# Designing a minibinder for a cupin protein

The target is a bacterial cupin type-2 domain-containing protein.

Target sequence: MPHPNKIDFSAIEWISPMPGVRFKRHVVGNKQLRLVEYSREFAEPDWCVKGHTGYVIDGELEIDFDGTPVLYNTGDAINIPAGEENRHKAKILSEKATVFLSEDV

Starting binder sequence: SLETKKLFFAIYQNIDNKKIVKKAVKKLKKLAEKKKNKEYLTKKLDEFERYQQNSDDQAAADKAFRVLGEIYLGFMADEQ

The two are predicted to dock like this:
């Protein structure tokens, strides 16, 4: 059994809820920690109002904040508070992009 | 179609919200009635709902996400 303060993502299986995105997920209290891998075919088809805190491990993505596109690259942090005022849509600019996310559940 | 993709996305981002998910699944069931594989899609949508009803349980939510992916692929297979 892994140590309780370590999430060994290599031991967690991928889940793909739709083409172009797959993730590994671990729930702790009222948060989920996700390793998310996108491919270039992925583009969010509608506005997201959920909050995301995270880090771009590898790749390039563009997040459109209600008409204002913002470029994210490897090494950038993501800090999107939940709410309609921060509604966003992501699209993937690199062949693949990998992000780590902490999200409320 | 874009409408179909929006419904899947709504479910994905709101897996814990039974009201949002119920509404989206109802629309997907209507769309499934127009598909050649409607019996498969309807069965999978019922399976998804059974797991989603228990989405406070992490294992149930994970299974709901996996079944969601299967339903998505089933919808797209009929569009080819």

The structures and binding effects described here may be plausible, but all are computed rather than measured.

## Helix 1 and the target's loops

What happens when the starting binder takes tryptophan in place of both Phe9 and Tyr72, tyrosine in place of Asp16 and valine in place of Ala61?

The combination is predicted to stabilize the complex and becomes the template, the design on which further mutations are made. In helix 1, Trp9 adds packing against the target's Met18 and Phe42 and hydrogen bonds to the backbone of Asp46 and Trp47. Tyr16, in a loop, hydrogen-bonds to the target's Arg25, while Val61 in helix 4 packs against it. Trp72 keeps the old contacts. No single mutation can take the credit.

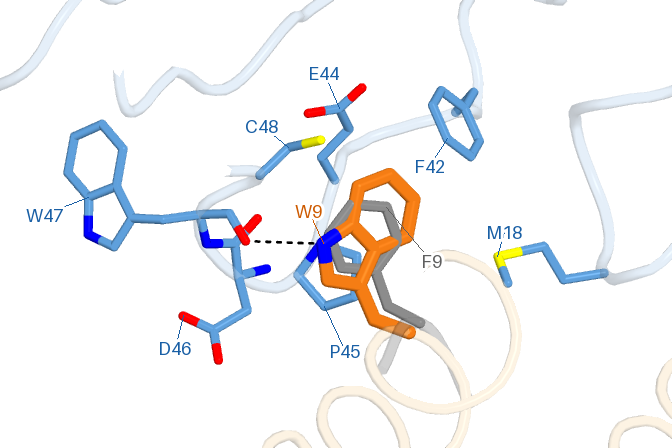
Tryptophan in place of Phe9 near Met18, Phe42 and Asp46, with the old side chain gray, the new one orange and target residues blue. Each close-up shows one of several predicted models, with close polar atoms joined by dashes; some don't hold up in repeat predictions, and the text doesn't count them.

How does the template respond to phenylalanine in place of Trp9 and glutamate in place of Val61?

This step is predicted to destabilize the complex and is dropped. Phenylalanine lacks tryptophan's ring NH, and the hydrogen bonds to the target's backbone disappear. Glu61 trades packing on the target's Arg25 for a salt bridge. Either change could be responsible.

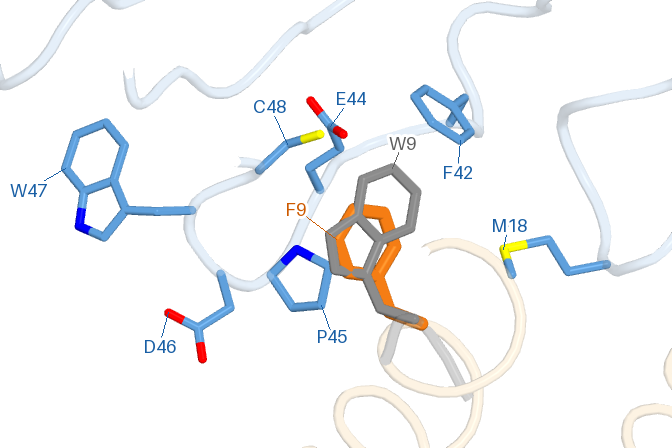
Phenylalanine in place of Trp9, beside the target's Phe42, Pro45 and Asp46.

## Helix 4 and the interface rim

What follows from proline in place of Gln58 and alanine in place of Arg66?

The pair is predicted to stabilize the complex, and both mutations enter the template. Pro58 keeps the backbone hydrogen bond to the target's Arg25 and the packing on Val27, while Ala66 gives up a salt bridge to Glu13. The contacts do not explain the gain, though proline may steady the start of helix 4.

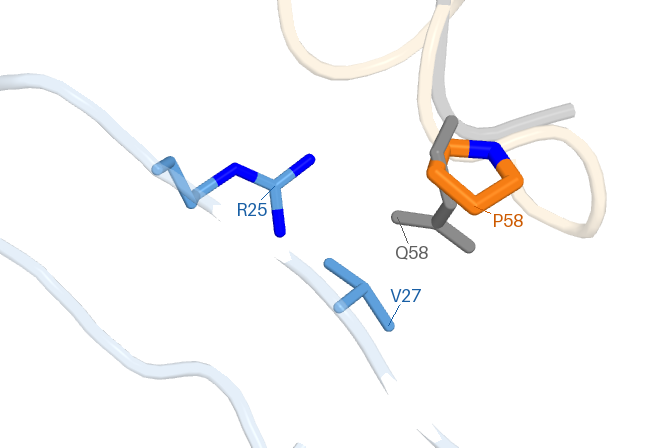
Proline in place of Gln58, beside the target's Arg25 and Val27.

Does aspartate in place of Asn14, with lysine in place of Glu33, make a difference?

Predicted stability is essentially unchanged, so the template stays. Asp14 gains a salt bridge to the target's Lys50, while position 33, in helix 2, makes no lasting contact either way. Exposed charge pairs often add little, since water competes for them.

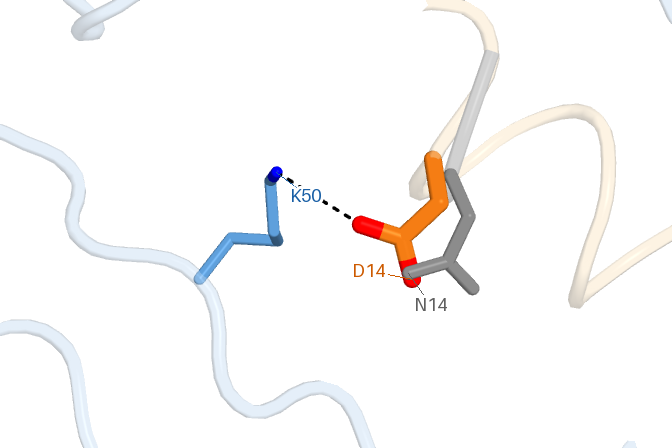
Aspartate in place of Asn14, beside the target's Lys50.

What about serine in place of Lys5, phenylalanine in place of Tyr16, histidine in place of Val61 and tyrosine in place of Leu68?

These are predicted to destabilize the complex greatly. Phe16 has no hydroxyl to bond with the target's Arg25, and His61 only grazes that residue. Ser5 still meets the target's Pro45 and Tyr68 gains packing on Pro17, so the looser hold on Arg25 is a plausible cause.

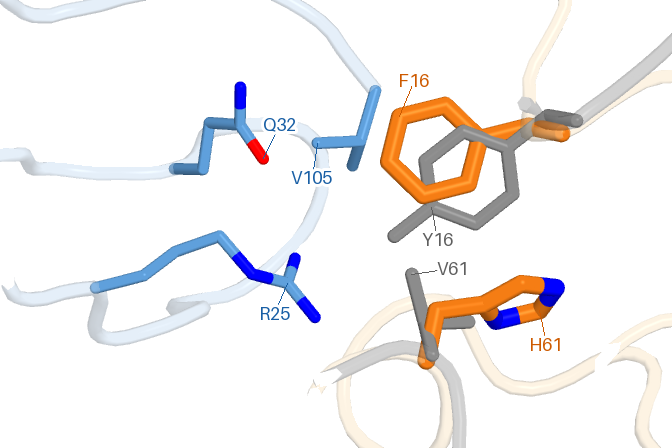
Phenylalanine in place of Tyr16 and histidine in place of Val61, near the target's Arg25 and Val105.

What comes of arginine in place of Ala66 and tyrosine in place of Trp72?

The modelled complex is about as stable as before, and the template is retained. Arg66 regains its salt bridge to the target's Glu13, and Tyr72 covers Met18 and Pro19 as tryptophan does. This suggests that Pro58 drives the earlier gain.

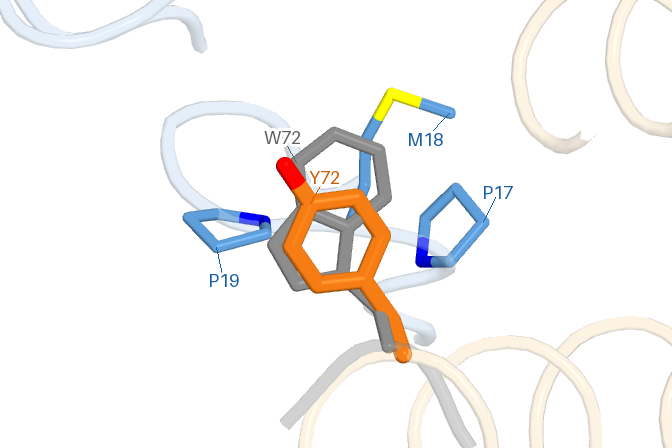
Tyrosine in place of Trp72, beside the target's Met18 and Pro19.

How does the binder fare with proline in place of Lys5, tyrosine in place of both Asp62 and Phe65, and phenylalanine in place of Leu68?

The step is predicted to destabilize the complex severely. The new rings add packing on the target's Ile12, Ile15 and Pro17, but position 62 loses its salt bridge to Arg25. Pro5 may also distort helix 1, whose Leu2 and Lys6 lose contact with the target's Pro45.

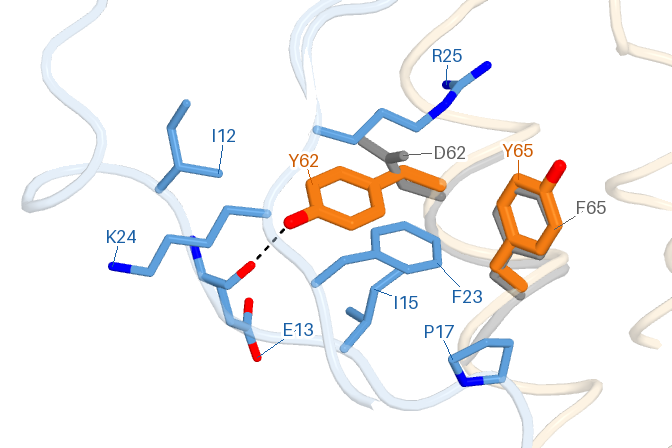
Tyrosine in place of Phe65 and Asp62, near the target's Ile15, Phe23 and Arg25.

## Around the target's Pro45

What is the effect of valine in place of Leu2, arginine in place of Lys5, serine in place of Lys6 and glutamate in place of Asp62?

Though mostly conservative, the mutations are predicted to destabilize the complex sharply. Val2 leaves the target's Pro45, Arg5 merely brushes it, and Ser6 no longer reaches Asp46. Glu62 preserves the salt bridge to the target's Arg25, which points tentatively to helix 1 as the trouble.

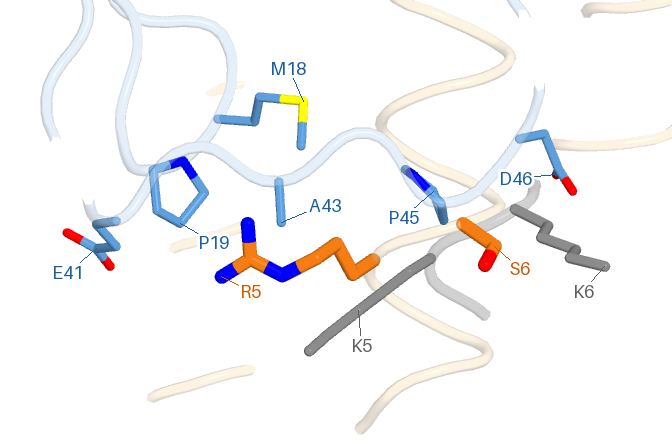
Arginine in place of Lys5 and serine in place of Lys6, near the target's Pro45 and Asp46.

What if phenylalanine in place of Trp9 accompanies arginine in place of Ala66?

No appreciable change in stability is predicted, and the template stands. Phe9 loses the backbone hydrogen bonds but packs on the target's Met18, Phe42 and Pro45, while Arg66 pairs with Glu13. Phenylalanine can apparently serve here, casting suspicion on Glu61 in the second step.

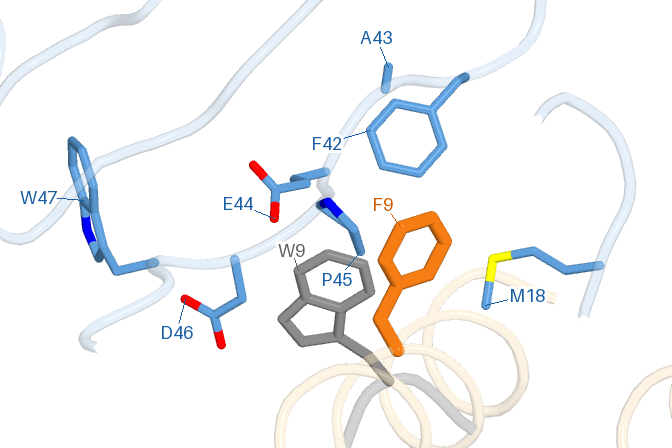
Phenylalanine in place of Trp9, near the target's Met18, Phe42 and Pro45.

## The target's Pro17, Phe23 and Arg25

How do phenylalanine in place of Tyr12 and tyrosine in place of Phe65 affect the complex?

They leave its predicted stability about level and are not adopted. Phe12 loses the hydrogen bond to the target's Arg34 and contact with Met18, while Tyr65 adds Ile15. Both still pack on the target's Phe23, suggesting that the rings matter more than the hydroxyls.

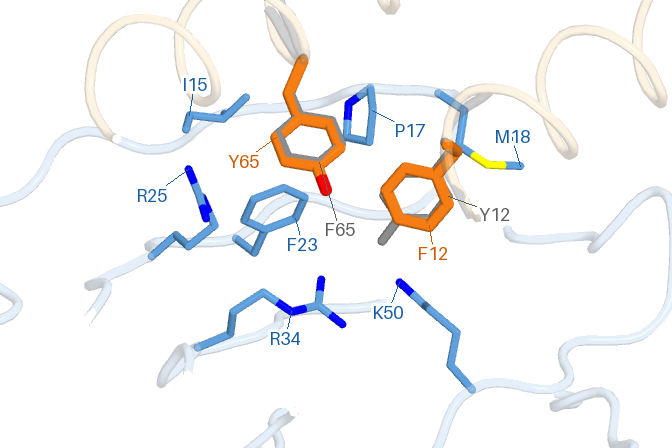
Tyrosine in place of Phe65 and phenylalanine in place of Tyr12, around the target's Phe23, Arg25 and Arg34.

What results from aspartate in place of Pro58 and arginine in place of Gly69?

Together they are predicted to destabilize the complex. Asp58 keeps proline's contacts, and Arg69 adds packing and hydrogen bonds along the target's loop from Ser16 to Pro19. Contacts alone cannot account for the loss; proline's rigidity or the room left by glycine may matter.

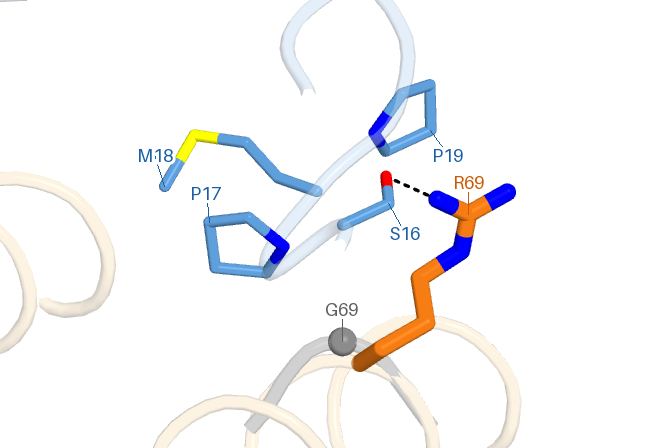
Arginine in place of Gly69, along the target's Ser16, Pro17, Met18 and Pro19.

What happens with glutamate in place of Gln13, alanine in place of Val61, asparagine in place of Phe65 and tyrosine in place of Trp72?

The set is predicted to destabilize the complex drastically, leaving no reliable binding position. In the template, Gln13 bonds to the target's Lys50, Val61 packs on Arg25, and Phe65 covers both Arg25 and Phe23. Shrinking the last two binder side chains probably strips away that cover.

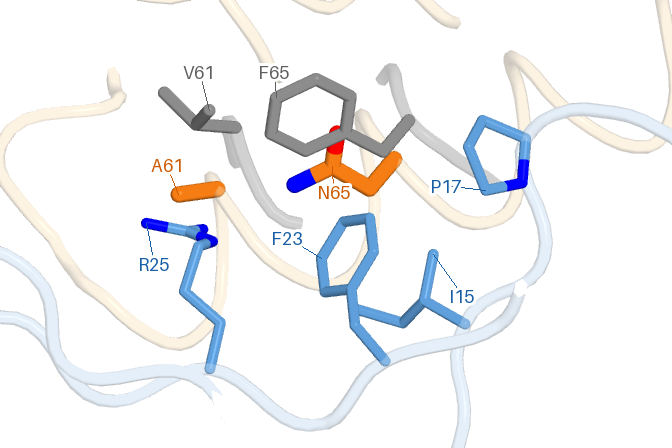
Asparagine in place of Phe65 and alanine in place of Val61, near the target's Phe23 and Arg25.

Where do alanine in place of Lys6 and phenylalanine in place of Leu68 lead?

The predicted effect is neutral, so the template is kept. Ala6 lets go of the target's Pro45 and Asp46, while Phe68 packs on Pro17. Either both changes are minor or they cancel.

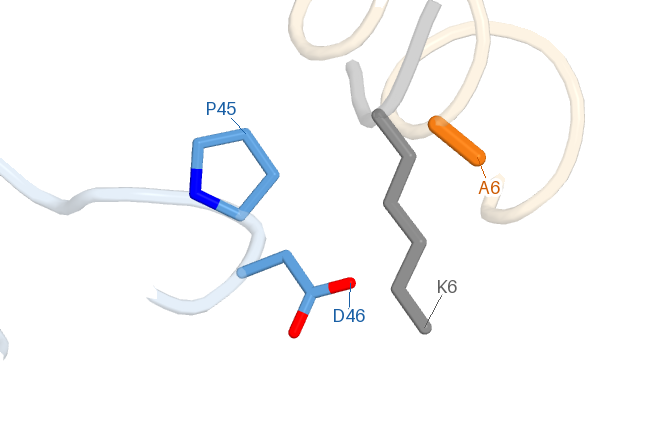
Alanine in place of Lys6, beside the target's Pro45 and Asp46.

And phenylalanine in place of Gln13, tryptophan in place of Phe65, tyrosine in place of Leu68 and asparagine in place of Gly69?

This step is predicted to destabilize the complex heavily, and the binder cannot be placed with confidence. Phe13 cannot reproduce glutamine's side-chain hydrogen bonding, and the added bulk in helix 4 may crowd the target's Pro17 and Phe23.

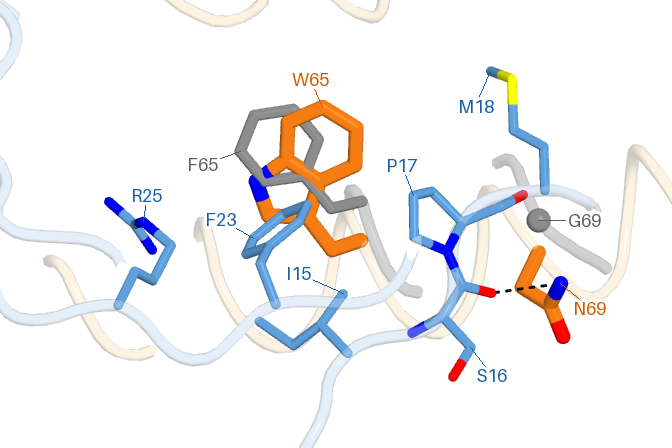
Tryptophan in place of Phe65 and asparagine in place of Gly69, near the target's Pro17 and Phe23.

What do tryptophan in place of Tyr12, alanine in place of Val61, tyrosine in place of Asp62 and valine in place of Leu68 do?

They are predicted to destabilize the complex markedly, with no dependable arrangement emerging. Trp12 may be too large for tyrosine's spot against the target's Pro17 and Phe23, and Tyr62 lacks the charge that pairs with Arg25.

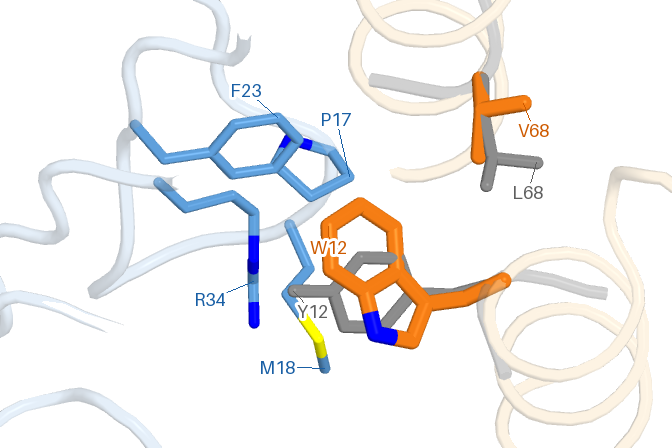
Tryptophan in place of Tyr12 and valine in place of Leu68, near the target's Pro17, Phe23 and Arg34.

How does leucine in place of Ala66, with tyrosine in place of Leu68, turn out?

Computed stability hardly moves, and neither mutation is kept. Leu66 only skims the target's Ile15. Tyr68 packs on the target's Pro17, but the binder's Tyr12 loses its bond to Arg34, as it does with Phe68, perhaps offsetting any gain.

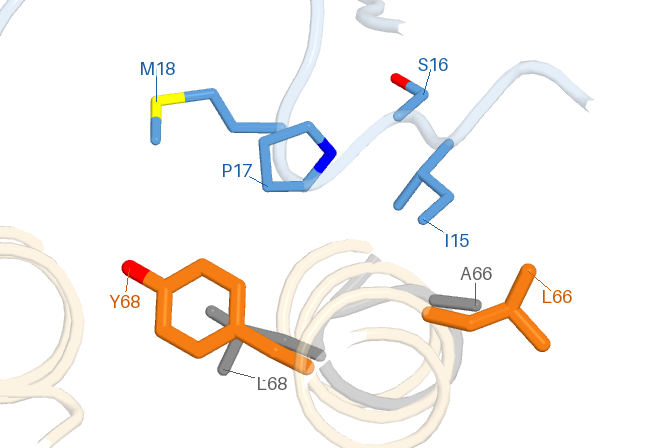
Tyrosine in place of Leu68 and leucine in place of Ala66, near the target's Ile15 and Pro17.

What follows from glycine in place of Asp62, leucine in place of Phe65, alanine in place of Gly69 and arginine in place of Trp72?

The mutations are predicted to destabilize the complex profoundly, and the binder's placement becomes uncertain. Helix 4 gives up the charge facing the target's Arg25 and the rings covering Phe23 and Pro19, any of which could contribute.

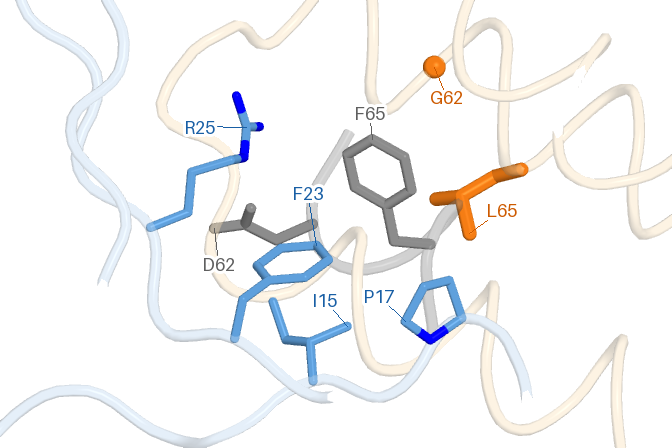
Leucine in place of Phe65 and glycine in place of Asp62, overlaid on the template's pose near the target's Ile15, Phe23 and Arg25.

## The target's contacts with helix 1 and the adjoining loop

What is expected of arginine in place of Tyr12, proline in place of Tyr16, asparagine in place of Asp62 and threonine in place of Gly69?

The combination is predicted to destabilize the complex greatly and yields no trustworthy model of it. Pro16 and Asn62 cannot supply the hydroxyl and charge that engage the target's Arg25. Arg12 may also be repelled by the target's Arg34.

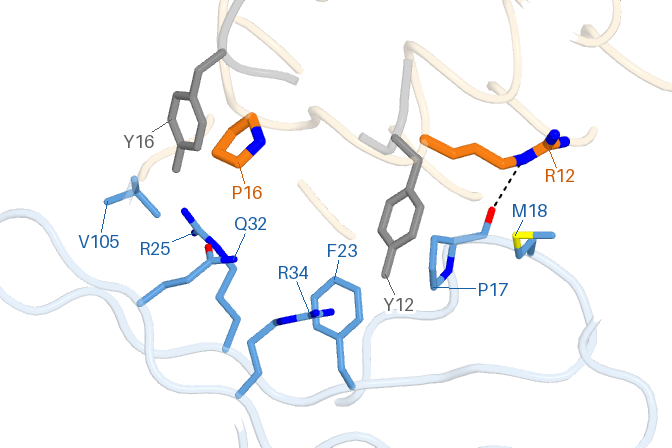
Arginine in place of Tyr12 and proline in place of Tyr16, near the target's Phe23, Arg25 and Arg34.

How does the template take tyrosine in place of Lys6 and lysine in place of Trp9?

The pair is predicted to destabilize the complex strongly. Tyr6 keeps its predecessor's contacts, but Lys9 loses the target's Met18, Phe42 and backbone hydrogen bonds. Since phenylalanine can be tolerated here, the missing aromatic ring is the likely cause.

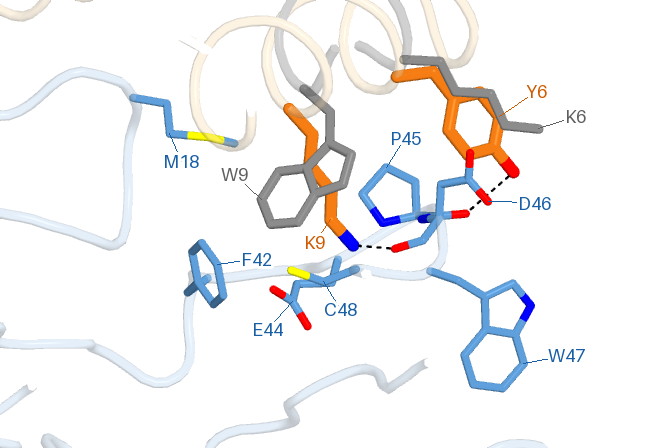
Lysine in place of Trp9 and tyrosine in place of Lys6, near the target's Met18, Phe42 and Pro45.

## What the target wants

The best design comes from the third step and carries Trp9, Tyr16, Pro58, Val61, Ala66 and Trp72. Its interface is confidently modelled, and it is predicted to form a far more stable complex than the starting binder.

Final sequence: SLETKKLFWAIYQNIYNKKIVKKAVKKLKKLAEKKKNKEYLTKKLDEFERYQQNSDDPAAVDKAFAVLGEIWLGFMADEQ

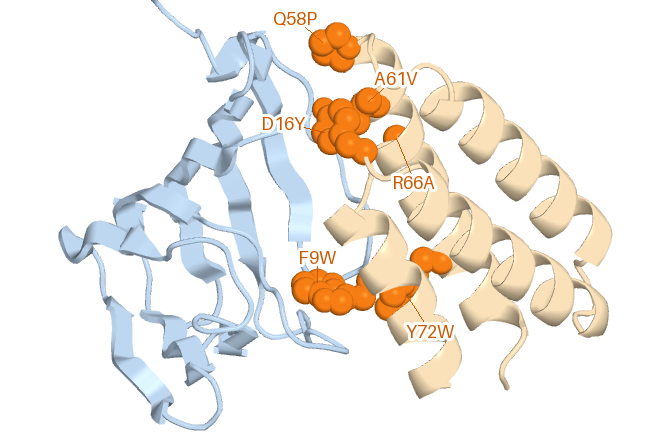
The final complex, with the target pale blue, the binder pale orange and side chains that differ from the start as orange spheres.

The predictions favor aromatic side chains at binder position 9, against the target's Met18, Phe42 and Pro45, and at 12 and 65, against Phe23. Phenylalanine or tyrosine suits the latter two, and tryptophan or tyrosine suits 72. Around the target's Arg25, they favor the binder's Tyr16, Pro58, Val61 and Asp62, offering a hydroxyl, a rigid backbone, compact packing and a negative charge. Binder positions 14, 33, 66 and 68 appear more forgiving.

They disfavor removing the rings, enlarging those at 12 and 65, or replacing the binder's Lys5, Gln13 or Gly69, although these mutations always come with others. Extra contacts at the rim bring no predicted gain here, so the predictions favor preserving the aromatic packing and the hold on the target's Arg25.